Interviewer: What is the target here, and what is being fitted to it?

Designer: The target is a GrpB family protein from Priestia, and the sequence shown may be just one domain of it. The binder is a minibinder of 89 residues. All the structures are computed, and so are the changes in binding: they are a model's expectations, not laboratory observations.

Interviewer: Here are the two chains, each numbered from its first residue.
Target sequence: MAKVQLVPYDAQWPEKFRVLKEQLEGKLAPMKVSIEHIGSTSVPNMMAKPIIDVIVGVEKEEELQYAIDPIRELGYTYVQQYETILPNRRYFVRFKEEGLPDIIRDGDHDFSQDADFHHEAHLHVVVKGSNLWERHLQFRDILRSSEDSLEAYASVKRKLALREWESTNEYAKAKTSVIQGILSR
Starting design: MSKMDKLLEKFEKAAGGQEFNPEKYKEAMDELLEKMEKEADELDSKELKKLIKKLRKRAEELNPDFEDYDDHLHRILSVVNKIRRVANQ

Structure prediction before any mutation:
Amino acid sequence: MAKVQLVPYDAQWPEKFRVLKEQLEGKLAPMKVSIEHIGSTSVPNMMAKPIIDVIVGVEKEEELQYAIDPIRELGYTYVQQYETILPNRRYFVRFKEEGLPDIIRDGDHDFSQDADFHHEAHLHVVVKGSNLWERHLQFRDILRSSEDSLEAYASVKRKLALREWESTNEYAKAKTSVIQGILSR
Amino acid sequence: MSKMDKLLEKFEKAAGGQEFNPEKYKEAMDELLEKMEKEADELDSKELKKLIKKLRKRAEELNPDFEDYDDHLHRILSVVNKIRRVANQ
Repeated sequence: MAKVQLVPYDAQWPEKFRVLKEQLEGKLAPMKVSIEHIGSTSVPNMMAKPIIDVIVGVEKEEELQYAIDPIRELGYTYVQQYETILPNRRYFVRFKEEGLPDIIRDGDHDFSQDADFHHEAHLHVVVKGSNLWERHLQFRDILRSSEDSLEAYASVKRKLALREWESTNEYAKAKTSVIQGILSR
Repeated sequence: MSKMDKLLEKFEKAAGGQEFNPEKYKEAMDELLEKMEKEADELDSKELKKLIKKLRKRAEELNPDFEDYDDHLHRILSVVNKIRRVANQ
């Protein structure tokens, strides 16, 4: 993956999400879906990598498979390899660059990690109400509503950004501890 | 399927579960990694021992609630795939 630096919150991120949501709703119709903005770009005043994270909740587990081809047709790359760990999630990347393959199969070269390709959006397709659905939204909602939680998480992110040449286990553990403290509340 | 392949498959299932629980995750992880270390000893493979040590460190950082979870997943899967290749040579 190309090195992506944290940037100040961009007030255009909600609009970018809205456009993606409308495209997904249109392409997935008549499938009933619930689509939410997640991750740091969904939290006002939070610095973030400028990548729009989107969670798409389908009604039934079999609909996870049905969503794949429509989303690929919208220009997302389906990244299959994570399903060995998360069999109940389908994951997609939208790139700034055009003409890239629309699938990375298990065993393929994972060009989503190449420095030449820049991510615009990540899609997480899950069953609405599943643990992944609830945890992503809970994390977002706590950061939106708690200044203490927002500052704790932002402080760790700033420290990690300042140490760009040296990512240590200590900083990774500090970020983990803050996030686990936020979600255990 | 080799013994290491079966252990890696169980490792992958423990890492992702729909009902992720940090305490149960850590317990399952420690047990599976100990079994992998024992298998690497039985295969007399210094390379597998190094890879399993790396897998342990990556696993300690993994949490599905992190926004950089997929970057961590990629790093874990890279090590898992190397272990699978080495164990099946």

Interviewer: What does the site on the target look like?

Designer: It is mostly helical, with a few strand and loop residues. One part is greasy and aromatic, with the target's Y82, I85 and L86. Another combines F139, L160 and I179 with positive charge from R135, K157 and K175. The target's K49 and R89 add more positive charge. In the starting model, the binder reaches this surface with helix 1, helix 4 and the acidic loop just before helix 4.

Interviewer: Start in that loop. The binder's E67 hydrogen-bonds to the target's S40 and forms a salt bridge with K157. What does E67Y do?

Designer: The predicted effect is negative, so the starting design remains the working design. Y67 rests against the target's H136, F139 and I179, but the polar contacts with S40 and K157 are gone. The binder also shifts, and its D65 loses a salt bridge with the target's R135. A likely reason is that tyrosine, having no negative charge, cannot replace the pairing with K157.

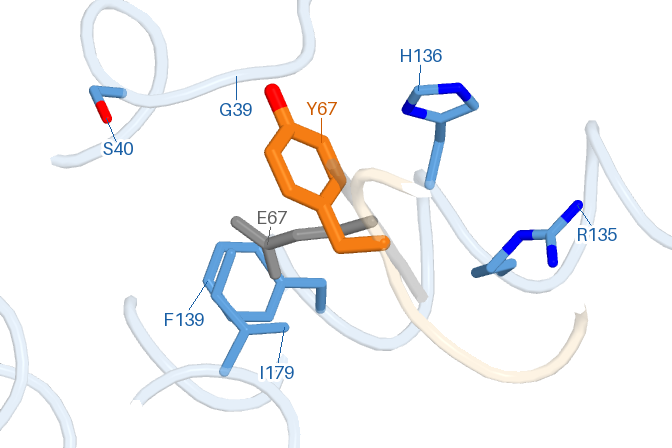
Close-up of E67Y, with the old side chain in gray, the new one in orange and target residues in blue, including S40, H136, F139 and I179. In every panel, a dashed line is a polar contact in that particular model; a bond that most other predictions lack is treated as absent in the text.

Interviewer: Next, helix 4. The binder's L73 sits against the target's Y82, I85 and L86. What about L73G?

Designer: It is predicted to bind much more weakly, and the mutation is dropped. The model no longer places the binder with any confidence, so there are no new contacts to read. Glycine has no side chain to fill the space leucine occupies among those greasy residues, which probably explains much of the loss.

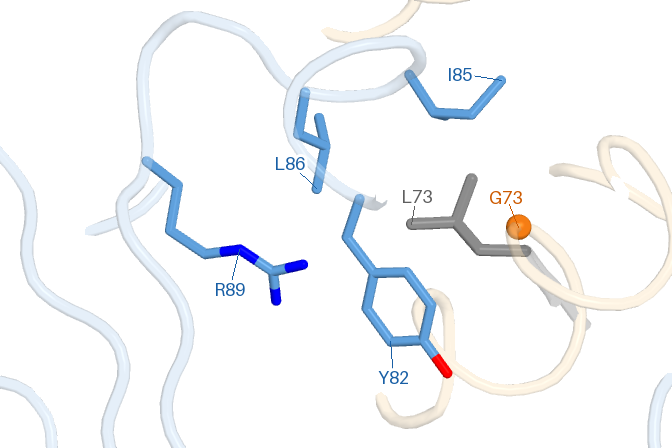
Close-up of L73G, with the target's Y82, I85, L86 and R89.

Interviewer: Back to position 67, this time with a shorter acid: E67D.

Designer: This mutant is predicted to bind more tightly, and it becomes the working design. D67 keeps the salt bridge with the target's K157 and the hydrogen bond to S40. It adds hydrogen bonds to the S40 backbone and to Y153. The shorter side chain seems to suit this spot better while keeping the negative charge.

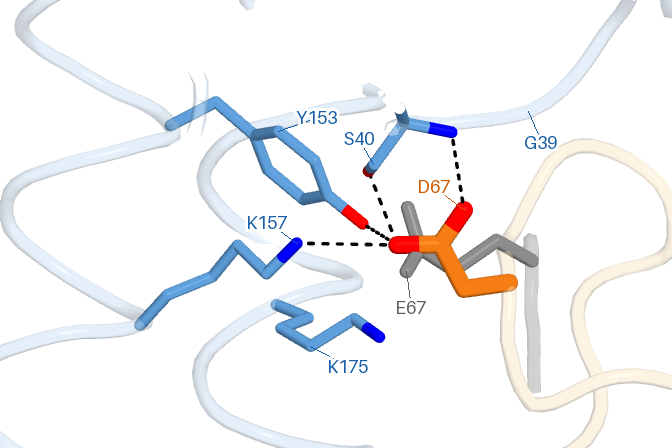
Close-up of E67D, with the target's S40, Y153, K157 and K175 among the residues drawn.

Interviewer: With E67D in place, the neighboring loop residue D68 forms salt bridges with the target's K49 and K175. What does D68T do?

Designer: It is expected to reduce affinity, so D68 stays. T68 makes only slight contact with K175, and both salt bridges disappear. Threonine is polar but uncharged, so it presumably offers the two lysines too little.

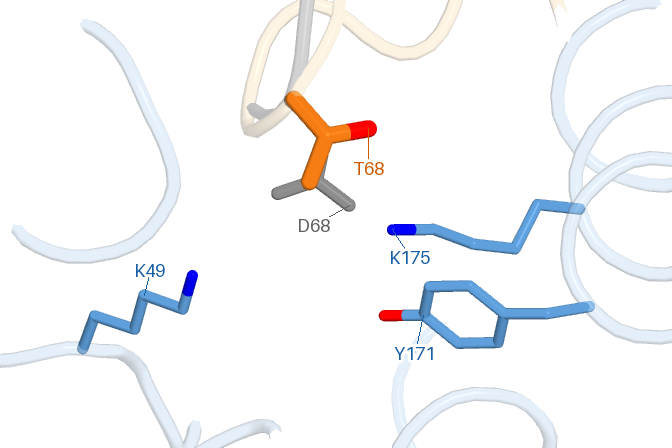
Close-up of D68T, with the target's K49, Y171 and K175.

Interviewer: D70, in helix 4, has a salt bridge with the target's R89 and also lies against Y91. And D70I?

Designer: A large loss is predicted, and the working design does not change. The model cannot settle on a reliable placement for this mutant. Isoleucine has no charge to pair with R89, which is a plausible cause.

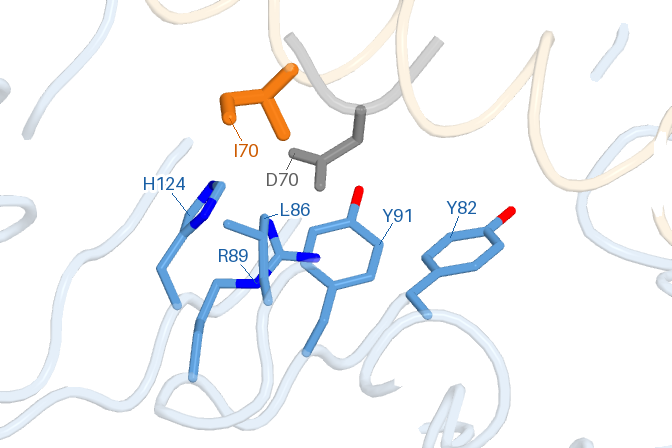
Close-up of D70I, with the target's R89, Y91 and H124 among the residues drawn.

Interviewer: N63 is in the loop before helix 4, only lightly touching the target's T176 and I179. What happens with N63Q?

Designer: Almost nothing: predicted affinity is about the same, and the mutation is not carried forward. That is despite Q63 reaching A172 and T176 and hydrogen-bonding to T176. Elsewhere, the backbone of the binder's E19 gains a hydrogen bond to the target's R135, and F20 gains contact with N131. The contacts don't explain why these additions bring no predicted benefit.

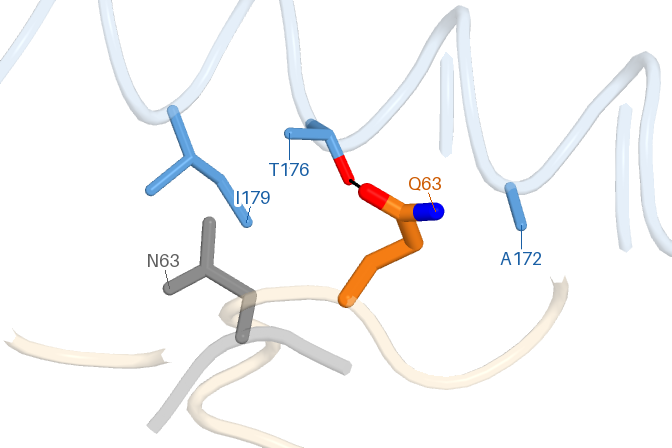
Close-up of N63Q, with the target's A172, T176 and I179.

Interviewer: Position 68 again, now with a large aromatic: D68W.

Designer: The predicted effect is strongly negative, and D68 is kept. W68 lies against the target's V4, and the salt bridges with K49 and K175 are lost. The binder shifts as well, and its D71 loses its own salt bridge with K49. As with threonine, the missing negative charge is a likely part of the problem.

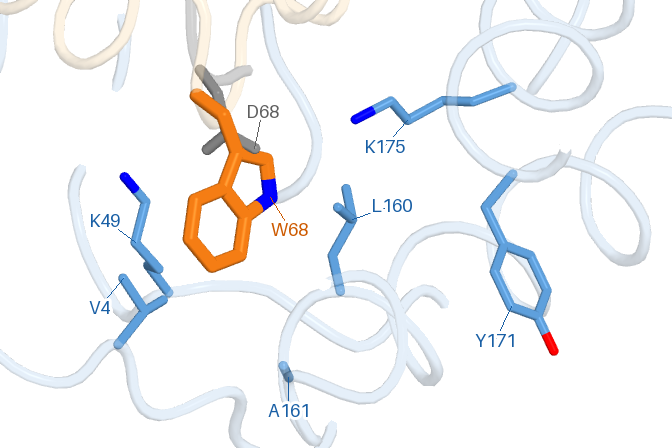
Close-up of D68W, with the target's V4, K49 and K175 among the residues drawn.

Interviewer: D67 now hydrogen-bonds to the target's S40 and Y153 and pairs with K157. How does D67M fare?

Designer: Much worse, according to the prediction, so D67 remains. M67 touches G39 and makes none of the aspartate's polar contacts. In helix 1, the binder's E12 also loses a hydrogen bond to the target's T84. Methionine is nonpolar and uncharged, so it probably cannot satisfy surroundings that favor an acid.

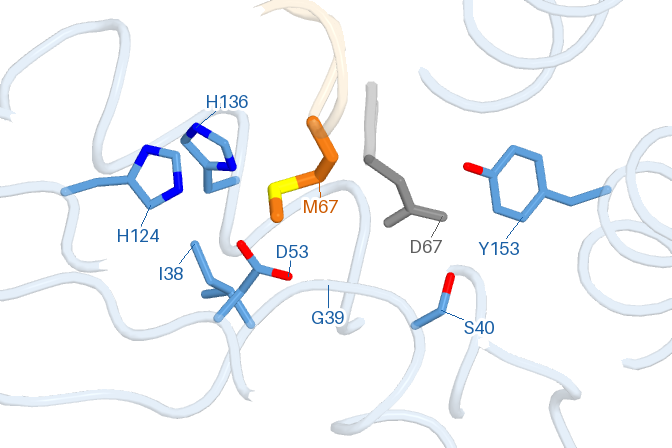
Close-up of D67M, with the target's G39, S40, D53 and Y153 among the residues drawn.

Interviewer: In helix 1, G16 comes close to the target's I85 and L86 with very little contact. What about G16S?

Designer: It is predicted to bind far more weakly, and the working design stands. The local contact hardly changes, but the binder shifts. E12 loses its contacts with the target's T84, and the binder's L77 loses Q81. Even a small side chain may be too much here, though the contacts at position 16 don't prove it.

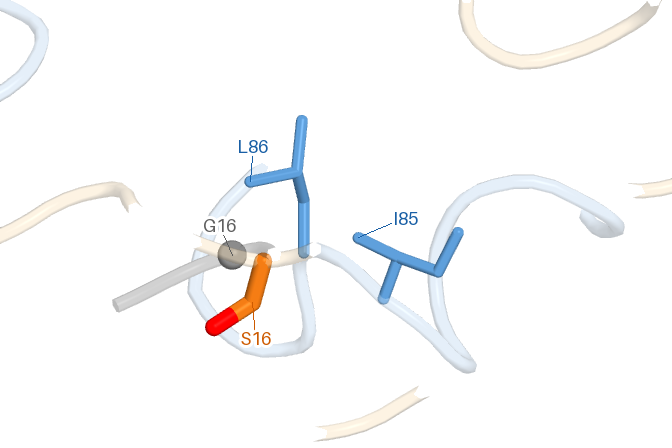
Close-up of G16S, with the target's I85 and L86.

Interviewer: D65 is in the loop, with a salt bridge to the target's R135 and contact with L183. What does D65Y do?

Designer: It is expected to enhance affinity, and it joins E67D in the working design. The salt bridge goes, but Y65 now lies against the target's R135, F139, I179 and L183, and its backbone hydrogen-bonds to Y153. The binder's K57 and E61, in helix 3, gain contact with T168, and E61 also reaches Y171. E12 loses its hydrogen bond to T84. The broad aromatic side chain probably makes better use of this largely greasy patch than aspartate does.

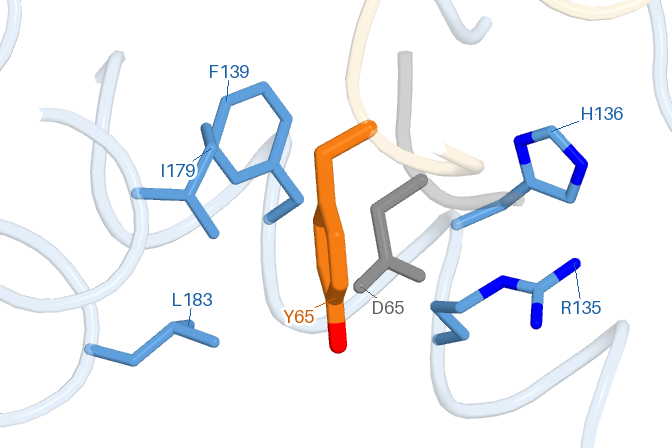
Close-up of D65Y, with the target's R135, F139, I179 and L183 among the residues drawn.

Interviewer: In this new working design, E12 in helix 1 touches the target's T84 and I85. And E12N?

Designer: The predicted effect is negative, so E12 is retained. N12 still touches I85 but no longer meets T84. The binder's L73 also loses contact with Y82, while its L77 gains T84 and the Q18 backbone gains a hydrogen bond to R135. Asparagine's shorter side chain may explain the lost reach to T84.

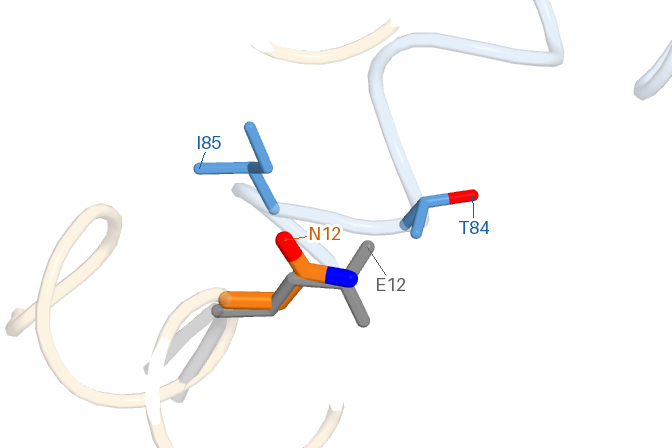
Close-up of E12N, with the target's T84 and I85.

Interviewer: Return to G16, with the smallest possible side chain added: G16A.

Designer: Predicted binding drops sharply, and G16 stays. A16 actually gains contact with the target's I85, and the backbone of the binder's G17 gains a hydrogen bond to R135. Meanwhile, the binder's E61 and H72 lose contact with Y171. Since serine and alanine both do badly, the position seems to favor having no side chain at all.

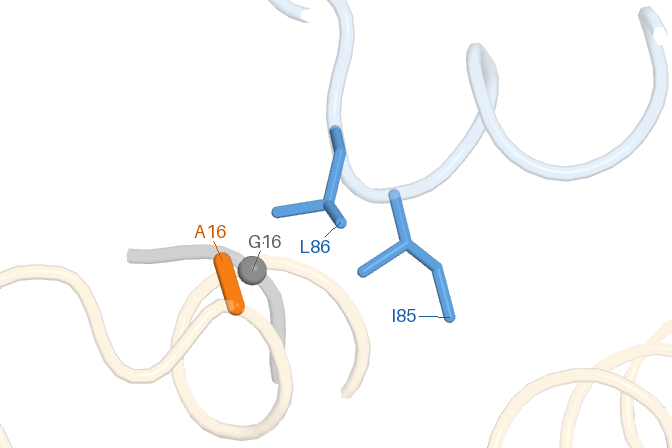
Close-up of G16A, with the target's I85 and L86.

Interviewer: E19 is in the loop after helix 1 and has no lasting contact with the target. What does E19L do?

Designer: This mutant is predicted to bind more tightly, and the mutation is carried forward with E67D and D65Y. L19 itself only grazes the target's L86. Elsewhere, E12 regains its hydrogen bond to T84, F20 meets L132, and D67 regains a hydrogen bond to the S40 backbone. Against that, the binder's P22 loses T176 and Q180, and P64 loses R135. Leucine may suit the greasy surroundings better than a charged side chain, but such light contact leaves the gain only partly explained.

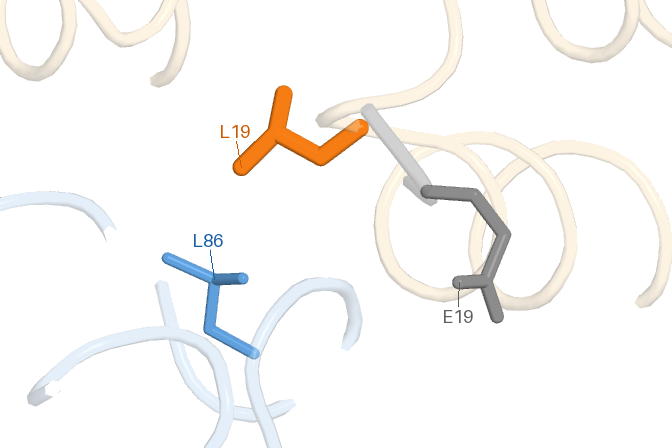
Close-up of E19L, with the target's L86.

Interviewer: Y69, at the start of helix 4, now hydrogen-bonds to the target's R89, H124 and H136, and lies against both histidines. What about Y69M?

Designer: A large loss of affinity is predicted, and Y69 stays. The model loses confidence in where the binder sits. Methionine has neither the hydroxyl nor the aromatic ring of tyrosine, so it probably cannot replace those contacts.

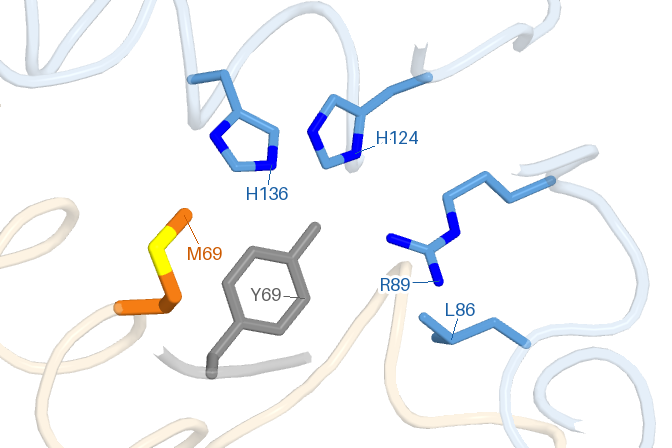
Close-up of Y69M, with the target's L86, R89, H124 and H136.

Interviewer: E23, in helix 2, has no lasting contact with the target. Does E23D matter?

Designer: Hardly. Predicted binding is essentially unchanged, and E23 is kept. D23 doesn't settle against the target either. The charge is the same and the position is away from the interface, so a neutral result makes sense.

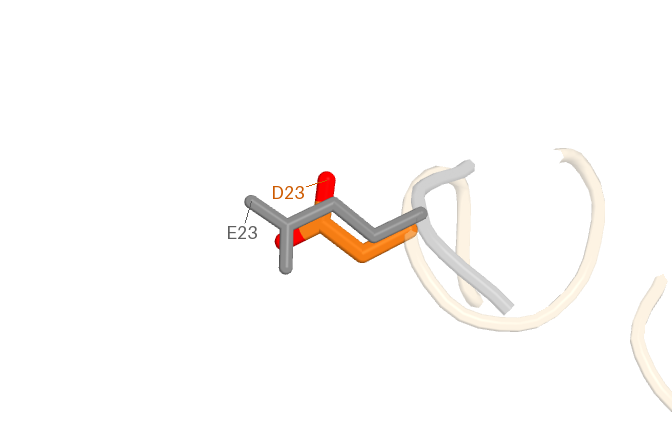
Close-up of E23D, with no target residue near enough to be drawn.

Interviewer: D68 again, where the salt bridge is now with the target's K175 alone. How does D68P do?

Designer: It is predicted to bind much more weakly, so the working design keeps D68. P68 only brushes the target's Y153, and the salt bridge is gone. The binder's Y65 also loses F139 and its backbone hydrogen bond to Y153. New contacts from L19 and the P64 backbone to R135, and from D67 to F139, evidently don't compensate. Proline is the third uncharged residue to do poorly here, which again points to the need for an acid.

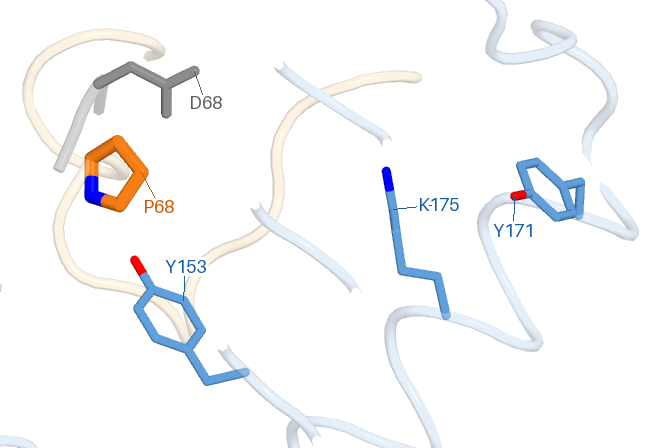
Close-up of D68P, with the target's Y153, Y171 and K175.

Interviewer: And A28E, in helix 2, where the alanine has no lasting contact with the target?

Designer: The predicted effect is strongly negative, and A28 remains. E28 doesn't touch the target either. The changes are elsewhere: the binder's F20 loses R135, N63 loses K175, and F66 loses V178. The contacts don't show how a change at position 28 leads to this.

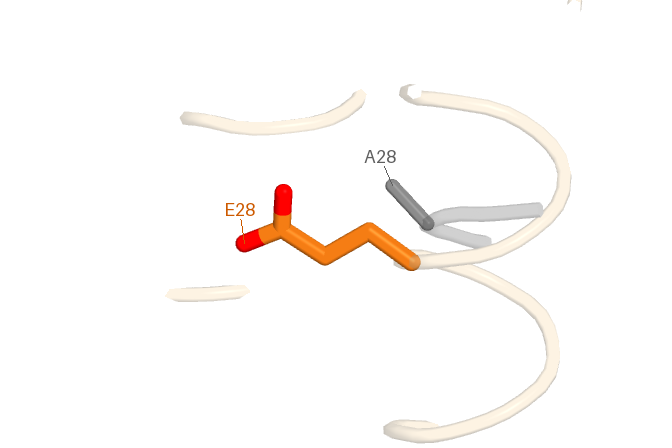
Close-up of A28E, with no target residue near enough to be drawn.

Interviewer: So where does the working design end up?

Designer: It carries E67D, D65Y and E19L, and it is the best design overall. It is predicted to bind far more tightly than the starting design, and the model is confident of the interface.
Final design: MSKMDKLLEKFEKAAGGQLFNPEKYKEAMDELLEKMEKEADELDSKELKKLIKKLRKRAEELNPYFDDYDDHLHRILSVVNKIRRVANQ

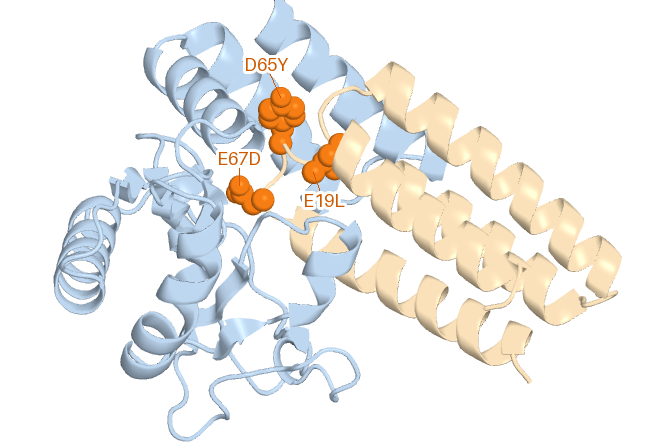
The whole final complex, with the target in pale blue, the binder in pale orange and the side chains that differ from the start shown as orange spheres.

Interviewer: What does this target want from a binder?

Designer: First, the predictions favor acids facing its positive charges. Position 67 does best with aspartate, which serves both S40 and K157. Glutamate is second best, while tyrosine and methionine do worse. Position 68 needs an acid for K175, since threonine, tryptophan and proline all fall short. Position 70 appears to want its aspartate opposite R89, though isoleucine is the only alternative tried.

Interviewer: And the greasy and aromatic positions?

Designer: L73 should stay large and nonpolar against Y82 and I85; removing its side chain is predicted to be very costly. Tyrosine suits position 65, beside F139, I179 and L183, even at the price of a salt bridge. Tyrosine also suits position 69, where it meets R89, H124 and H136. F66 sits among Y153, V156, L160 and I179 in the final model, so it looks worth keeping, although no substitution tests it.

Interviewer: What about the edges, and what should a designer avoid?

Designer: In helix 1, keep glycine at 16, because even alanine is predicted to hurt, and keep glutamate at 12 for T84. Leucine at 19 helps in the model, for reasons that remain partly unclear. Avoid giving up the loop's acids at 67 and 68 for uncharged side chains. Don't assume that an added contact means stronger binding: N63Q gains several with no predicted benefit. Nor is a position safe to change just because it is away from the target. E23D is neutral, but A28E is predicted to be very harmful.